# Reshaping a nanobody against a thioredoxin-like protein

Our target is a thioredoxin-like fold domain-containing protein from Sulfuriferula.

Here is its sequence: MKLTALFLMGILAWTGLSPARAATPNVPYSTNLKADAELAKSRGVPIMIMFGAPHCPYCERLLNEFLLPMRRNPEYAKKVLMRRVEVGSTQSLIDFDGKRTTQGDFARLHRIGLSPTIVVFDYRGNTVADPLVGLGPVDYYGGYLDAAIDAGLSKVASSKLAQRLN

And here is the starting nanobody, numbered sequentially along the chain: QVQLQESGGGLVQPGGSLRLSCAASGSIFLLIYGGWYRQDPGKGRELVALIFNNGLTVYAGSVKGRFTISRDNAKNTVYLEMSSLKPEDTAVYYCNANIALSPSSMREFWGQGTQVTVSS

In silico complex, binder last:
Amino acid sequence: MKLTALFLMGILAWTGLSPARAATPNVPYSTNLKADAELAKSRGVPIMIMFGAPHCPYCERLLNEFLLPMRRNPEYAKKVLMRRVEVGSTQSLIDFDGKRTTQGDFARLHRIGLSPTIVVFDYRGNTVADPLVGLGPVDYYGGYLDAAIDAGLSKVASSKLAQRLN
Amino acid sequence: QVQLQESGGGLVQPGGSLRLSCAASGSIFLLIYGGWYRQDPGKGRELVALIFNNGLTVYAGSVKGRFTISRDNAKNTVYLEMSSLKPEDTAVYYCNANIALSPSSMREFWGQGTQVTVSS
């Protein structure tokens, strides 16, 4: 009887001590773009969405080599709100207008035909530049991400100035 | 099966012009980016120019203002117009392209190289 209780505690302790794989901080999937837009507006930043797919090696490279390092850098926290949307997913999503849709239907609306694709939006849900389709060489792609983010920051700043003048 | 076909190299005098072409053939969903690297004997490859599918371009500082990269998406072809050529531009020029084979599968491809020689 005492050995059975130690065996059960040992099993529970062993299963409870099995480390869950430490989750690498990731770019969150959006569930509500209207709420994301309100947050982005309050921070004065654009929203950058990575459209990706499961089992997509180039999506993983874009995340690991660019977006995750940028997300850990406090300078980028002041410049951009990052989100993911999964192409072809039936997972629920509230769009920029507050309308219920899916992640897959939102990607289709934006004509996302290839993963990964980066699109930068202002907090009104308007695109600020042409999509960045695919991935570039490591030495040069970061500059195109920065240019898209900076275009979004400029558009957001101009929109706030226009609102003050009205 | 995707292959890159390069053309347009050769011998030219200083100040001259050449046009390089790189055509991707095979089953291609999208040409993501294309361009050229160049290599002197015994050295590593250096970037010359790249063009992305949305028209964004990158140039090496040594060629900016003299070289122009362009693309024809209907032909899956990238062009490098080289003008005001200098002896320092003498190299083997390699076409480089990243090509989507499907909506979620892409690979990098290299051409065989095209000799460009600039000398009197």
């Amino acid at each position: 009887m005492k050995l059975t209780a130690l065996f059960l505690m040992g099993i529970l302790a062993w299963t409870g001590l099995s480390p869950a794989r430490a989750a690498t901080p990731n770019v969150p999937y959006s569930t509500n773009l209207k709420a994301d837009a309100e947050l982005a507006k309050s921070r004065g930043v654009p929203i950058m969405i990575m459209f990706g797919a499961p089992h997509c090696p180039y999506c993983e490279r874009l995340l690991n080599e660019f977006l995750l390092p940028m997300r850990r850098n406090p300078e980028y926290a002041k410049k951009v709100l990052m989100r993911r949307v999964e192409v072809g997913s039936t997972q629920s999503l509230i769009d920029f207008d507050g309308k219920r849709t899916t992640q897959g239907d939102f990607a289709r609306l934006h004509r996302i035909g290839l993963s990964p694709t980066i699109v930068v939006f202002d907090y009104r849900g308007n695109t600020v530049a042409d999509p960045l389709v695919g991935l570039g060489p490591v030495d040069y792609y970061g500059g195109y991400l920065d240019a898209a983010i900076d275009a979004g920051l400029s558009k957001v700043a101009s929109s706030k100035l226009a609102q003050r003048l009205n | 099966q995707v292959q890159l076909q390069e053309s347009g190299g050769g011998l030219v005098q200083p100040g001259g012009s050449l046009r390089l072409s790189c055509a991707a053939s095979g089953s291609i969903f999208l040409l993501i980016y294309g361009g050229w690297y160049r290599q002197d004997p015994g050295k590593g490859r250096e970037l010359v120019a790249l063009i992305f599918n949305n028209g964004l371009t990158v140039y090496a500082g040594s060629v900016k203002g003299r070289f122009t990269i362009s693309r024809d998406n209907a032909k899956n072809t990238v062009y490098l117009e080289m003008s005001s050529l200098k002896p320092e531009d003498t190299a083997v020029y390699y076409c480089n392209a990243n090509i989507a084979l499907s909506p979620s599968s892409m690979r990098e491809f290299w051409g065989q190289g095209t000799q460009v020689t600039v000398s009197s």

Every structure here is modeled, and every statement about binding is a prediction from that model rather than a measurement.

## I32Y

We take the starting nanobody as our template and make I32Y, which is predicted to diminish binding sharply. In the binder's CDR1, I32 rests against the target's L114 and V133. With tyrosine there, the nanobody cannot be placed reliably, perhaps because the ring is too large for this hydrophobic spot.

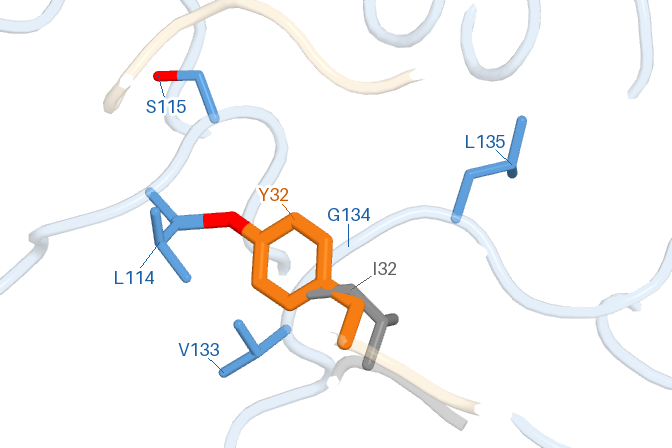
I32Y is shown with the old side chain in gray, the new one in orange and target residues, including L114 and V133, in blue. Each close-up shows one of several predicted models, with close polar atoms joined by dashes; some don't hold up in repeat predictions, and the text doesn't count them.

## L56D

L56D also brings a steep fall in predicted binding. This CDR2 leucine lies against the target's Y144, and the mutant has no dependable bound model. A short, charged aspartate is probably a poor partner for that aromatic ring.

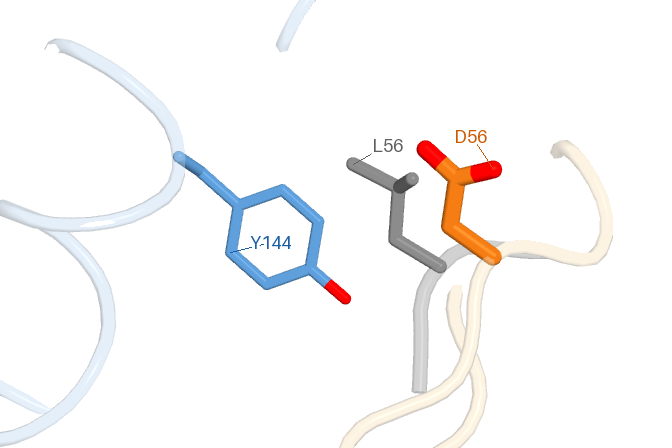
L56D appears beside target Y144.

## F52T/A100M

Together, F52T/A100M are predicted to diminish binding greatly. F52 in CDR2 covers target G136 and Y144, while A100 in CDR3 only grazes target L114. Losing the ring is a plausible cause, but with an uncertain complex and two changes, we cannot assign blame.

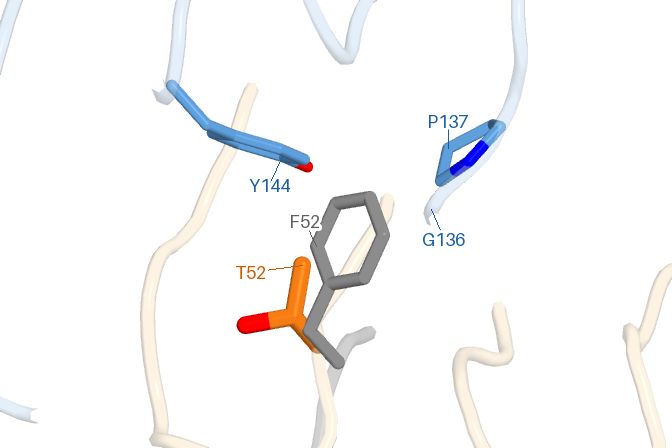
F52T is drawn with target G136, P137 and Y144.

## I32G/L50I

For I32G/L50I, predicted binding is much diminished. Glycine removes the CDR1 side chain that meets target L114 and V133, and isoleucine alters the branching where CDR2 meets target P137. Either could loosen the fit, though there is no trustworthy structure to check.

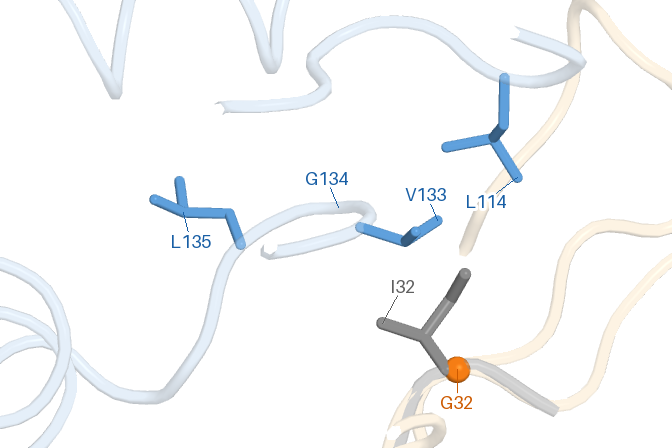
I32G is laid onto the template's pose, near target L114, V133, G134 and L135.

## M106Y

M106Y is predicted to leave binding essentially unchanged. The CDR3 methionine nestles against target Y58, L114 and G134. Tyrosine keeps those partners, reaches target P116 and hydrogen-bonds to the backbone of target S115. The contacts do not explain why this brings no gain, and we keep methionine.

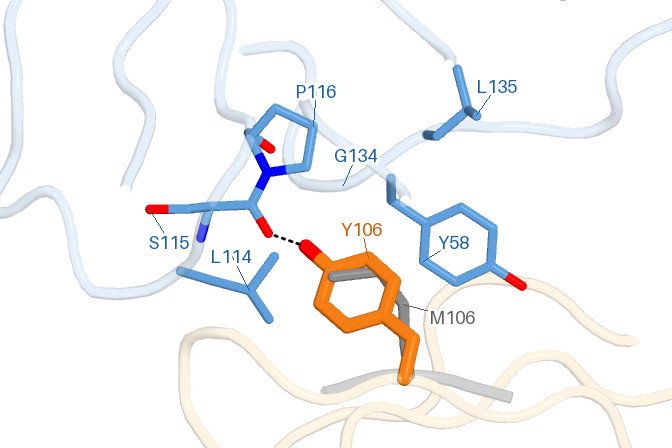
M106Y sits among target Y58, L114, S115, P116 and G134.

## L50P/F52Y

With L50P/F52Y, predicted binding holds steady, so the template stays. In CDR2, proline still meets target P137. Tyrosine retains target G136 and Y144, adds L132, and hydrogen-bonds to the target backbone at V133 and G134. Meanwhile, binder N98 loses its hydrogen bond to target Y58, so gains and losses may cancel.

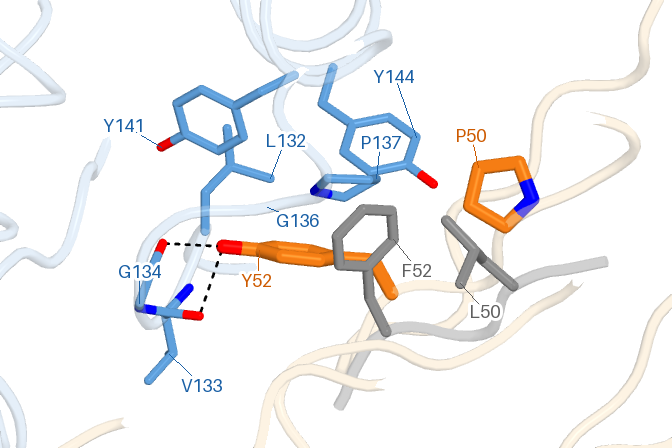
L50P/F52Y is shown with target L132, V133, G134, G136, P137 and Y144.

## P103S/S104N

P103S/S104N is predicted to boost binding, and this mutant becomes the template. Position 103 in CDR3 keeps its main-chain hydrogen bond with the backbone of target S115. At 104, serine only brushes S115, whereas asparagine also skims the target loop from A53 to C56.

Over in CDR1, F29 gains contact with target G113, and I32 with target G134. Replacing a rigid proline may let the binder settle differently, but neither change is tested alone.

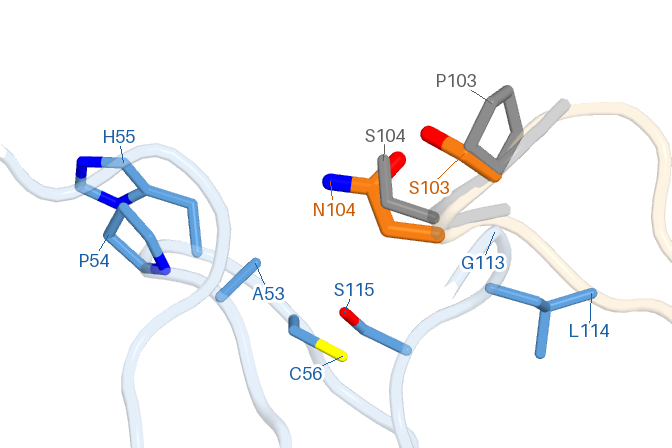
P103S/S104N appears with target A53 to C56 and G113 to S115.

## Y33K/L56R

Y33K/L56R is predicted to diminish binding severely, and no reliable complex emerges. In the template, binder Y33 lies over target G136 and P137, and binder L56 against target Y144. Both changes put a positive charge into close packing, where shedding water is probably costly.

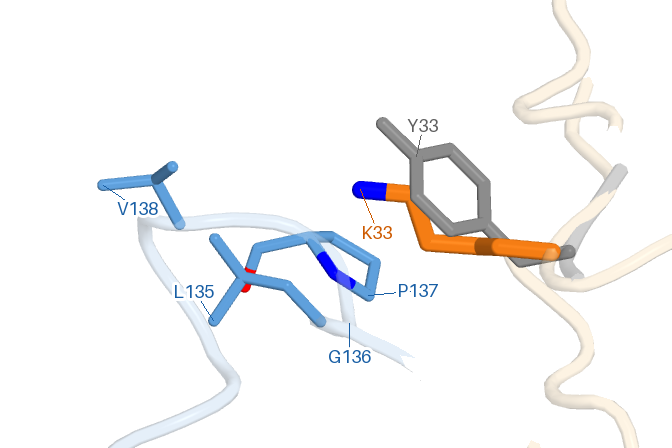
Y33K is laid onto the template's pose, beside target L135 to V138.

## F29W/F52L

Predicted binding diminishes with F29W/F52L. In CDR1, F29 fits against target G113 and L114, which the larger tryptophan hardly touches. In CDR2, leucine keeps target Y144 but trades L132 and G136 for P137. Binder N53 also loses its hydrogen bond to the backbone of target V133. Either change could contribute.

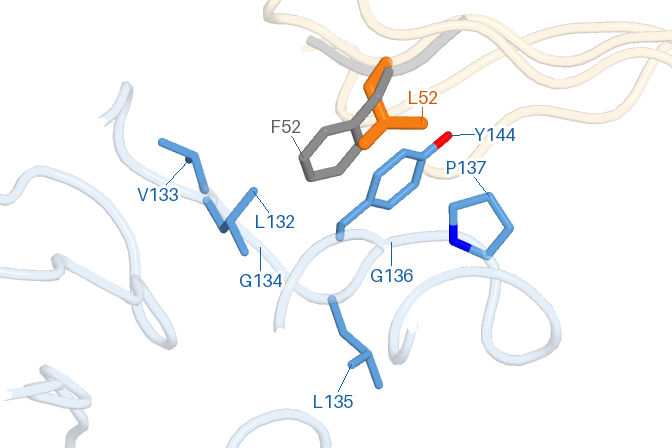
F52L, from the double mutant, is drawn with target L132 to P137 and Y144.

## I32W

I32W is predicted to diminish binding drastically. Binder I32 now fits against target L114 and G134, and with tryptophan the binding mode becomes uncertain. Taken with the tyrosine mutant, this suggests a space suited to a compact aliphatic side chain.

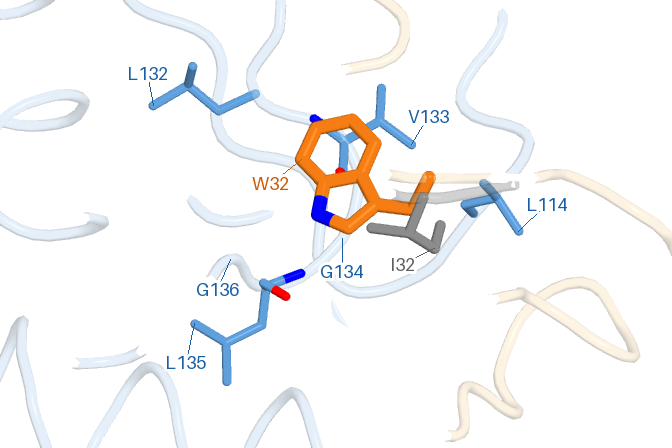
I32W is shown with target L114 and L132 to G136.

## F52L

On its own, F52L is predicted to diminish binding. Leucine again gives up target L132 and G136 for P137. The hydrogen bond from binder N53 disappears, as does the contact between binder I32 and target G134. So this change is harmful even without F29W, and we can infer that the ring helps seat its neighbors.

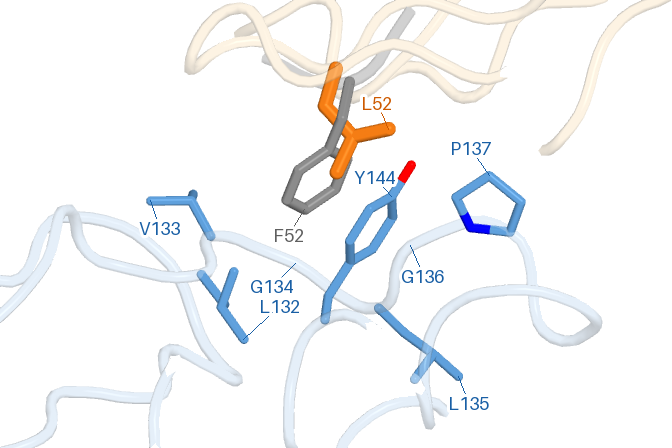
F52L alone appears with target L132 to P137 and Y144.

## Y33S/S103A

Y33S/S103A gives a large drop in predicted binding. Binder A103 preserves the backbone hydrogen bond with target S115, but binder S33 scarcely reaches target G136 and P137. New contacts from CDR2 to target D130, V133 and Y141 do not rescue the mutant. The missing tyrosine ring is the likelier cause, although the pair cannot prove it.

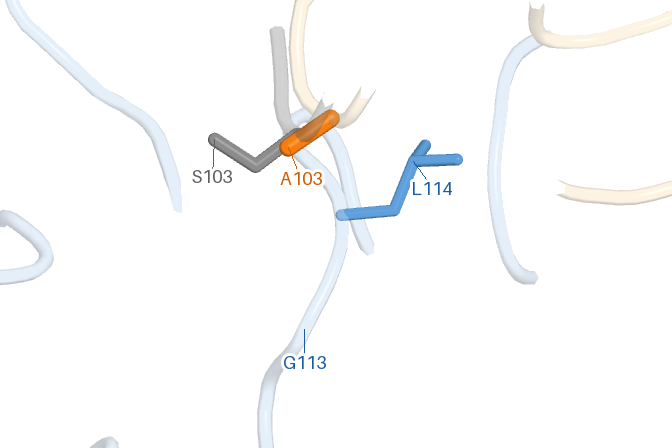
S103A is drawn near target G113 and L114.

## I32R/N54E

Binding is predicted to diminish steeply with I32R/N54E, which yields no convincing complex. Arginine brings length and charge to the CDR1 position facing target L114 and G134. Glutamate replaces a CDR2 asparagine that lightly touches target D130, P131 and L132. Crowding at the first site or repulsion from D130 at the second could be responsible.

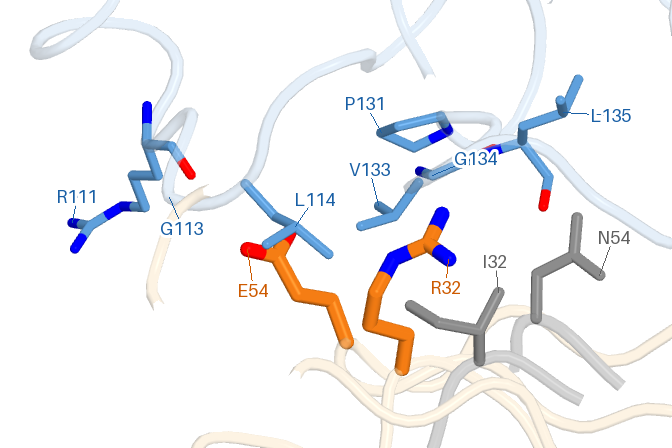
I32R/N54E is shown with target R111, L114, P131, V133 and G134.

## S102M/R107F

S102M/R107F is predicted to diminish binding heavily, leaving the nanobody's placement unresolved. These CDR3 residues make only glancing contact, S102 with target L114 and R107 with target Y58. Such light contacts do not account for so large a loss.

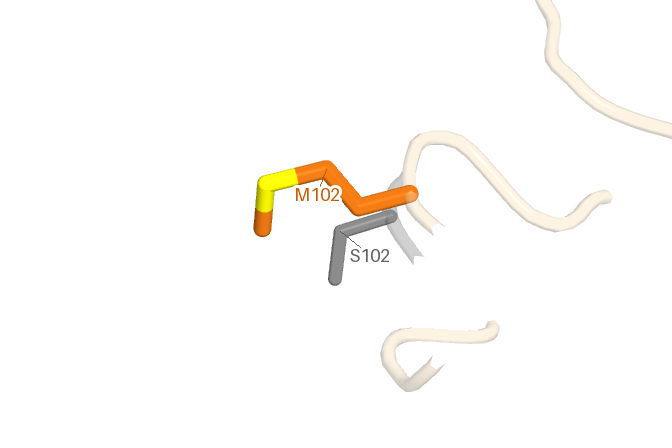
S102M is shown with no target residue close enough to draw.

## V58T

Predicted binding gets a boost from V58T, and we carry it into the template. The binder's CDR2 valine leans on target Y140. Threonine, nearly the same shape, keeps that contact and adds a hydrogen bond to target Y144. The backbone of binder M106 also gains a hydrogen bond to the target's Y58. The benefit plausibly comes from adding polar bonds without sacrificing packing.

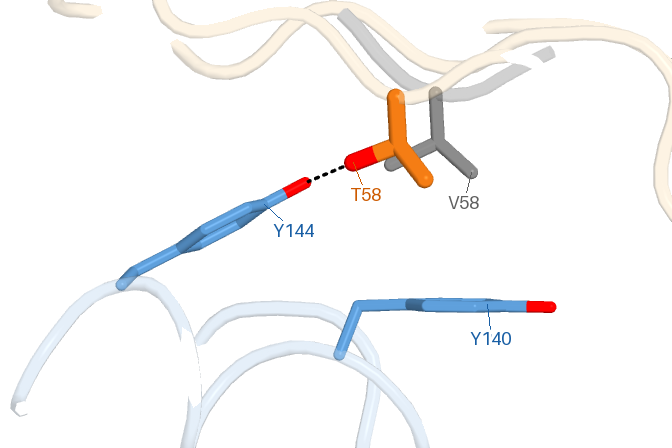
V58T appears with target Y140 and Y144.

## M106Q

M106Q is predicted to boost binding, so it joins the template. Like methionine, this CDR3 glutamine lies against target Y58 and G134. It gives up target L114 and the backbone hydrogen bond to Y58, but now touches target L135 and hydrogen-bonds to its backbone. Recall that tyrosine here, in an earlier template, bonded to target S115 without benefit. Where the polar group lands may matter more than simply having one.

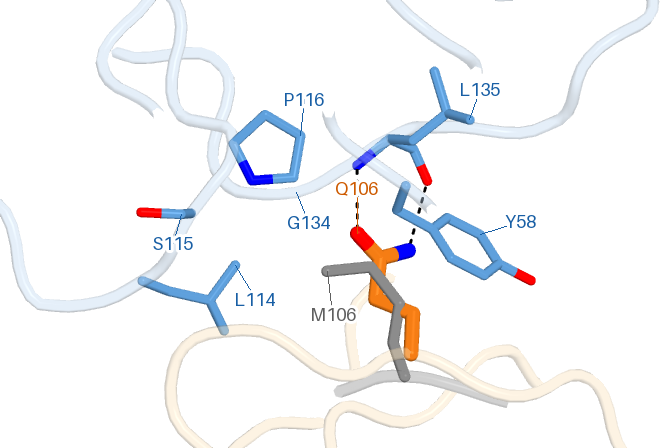
M106Q sits among target Y58, L114, G134 and L135.

## F52W

F52W is predicted to diminish binding, and we keep phenylalanine. In CDR2, tryptophan retains target L132, G136 and Y144 and even adds Y141. The contacts alone do not explain the loss, though the larger ring may strain the fit.

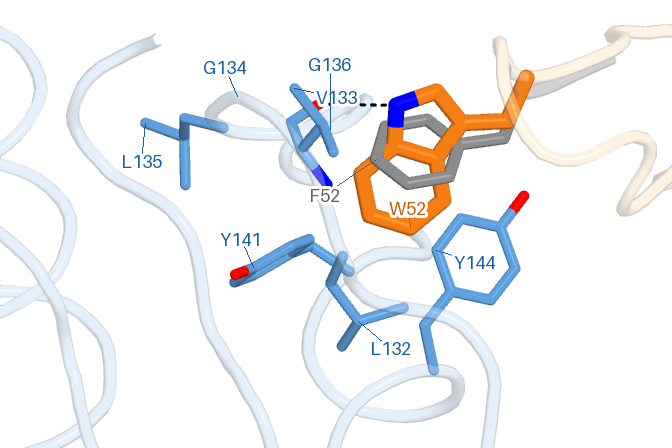
F52W is drawn with target L132, G136, Y141 and Y144.

## V58T/P103S/S104N/M106Q

Our best design carries V58T/P103S/S104N/M106Q, which together are predicted to boost binding greatly over the starting nanobody. Its interface is modeled with confidence.

Here is its sequence: QVQLQESGGGLVQPGGSLRLSCAASGSIFLLIYGGWYRQDPGKGRELVALIFNNGLTTYAGSVKGRFTISRDNAKNTVYLEMSSLKPEDTAVYYCNANIALSSNSQREFWGQGTQVTVSS

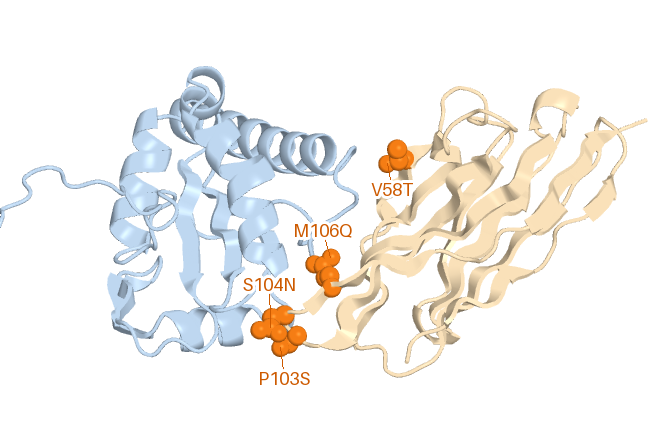
The whole final complex shows the target in pale blue, the binder in pale orange and the side chains of V58T/P103S/S104N/M106Q as orange spheres.

So what does this target want? The predictions favor closely fitted, uncharged side chains over its loops at G113 to S115 and L132 to P137. On the binder, F29, L30 and a compact I32 gather around target L114, while Y33 covers target G136 and P137. At binder position 52, phenylalanine is preferred to leucine or tryptophan, and tyrosine is tolerated alongside L50P. Binder L47, L50 and L56 supply hydrophobic partners for target Y140 and Y144.

Around that packing, the predictions favor well-placed hydrogen bonds: binder T58 to target Y144, and binder N53, S103 and Q106 to the target backbone at V133, S115 and L135, respectively. The evidence for binder S103 and N104 supports them as a pair.

They disfavor large rings at binder position 32 and aspartate at 56. The double mutants also caution, less directly, against shrinking or charging positions 32 and 33, and against assuming that lightly touching CDR3 residues are free to change. Avoid adding bulk merely to gain contacts, since here that does not boost predicted binding.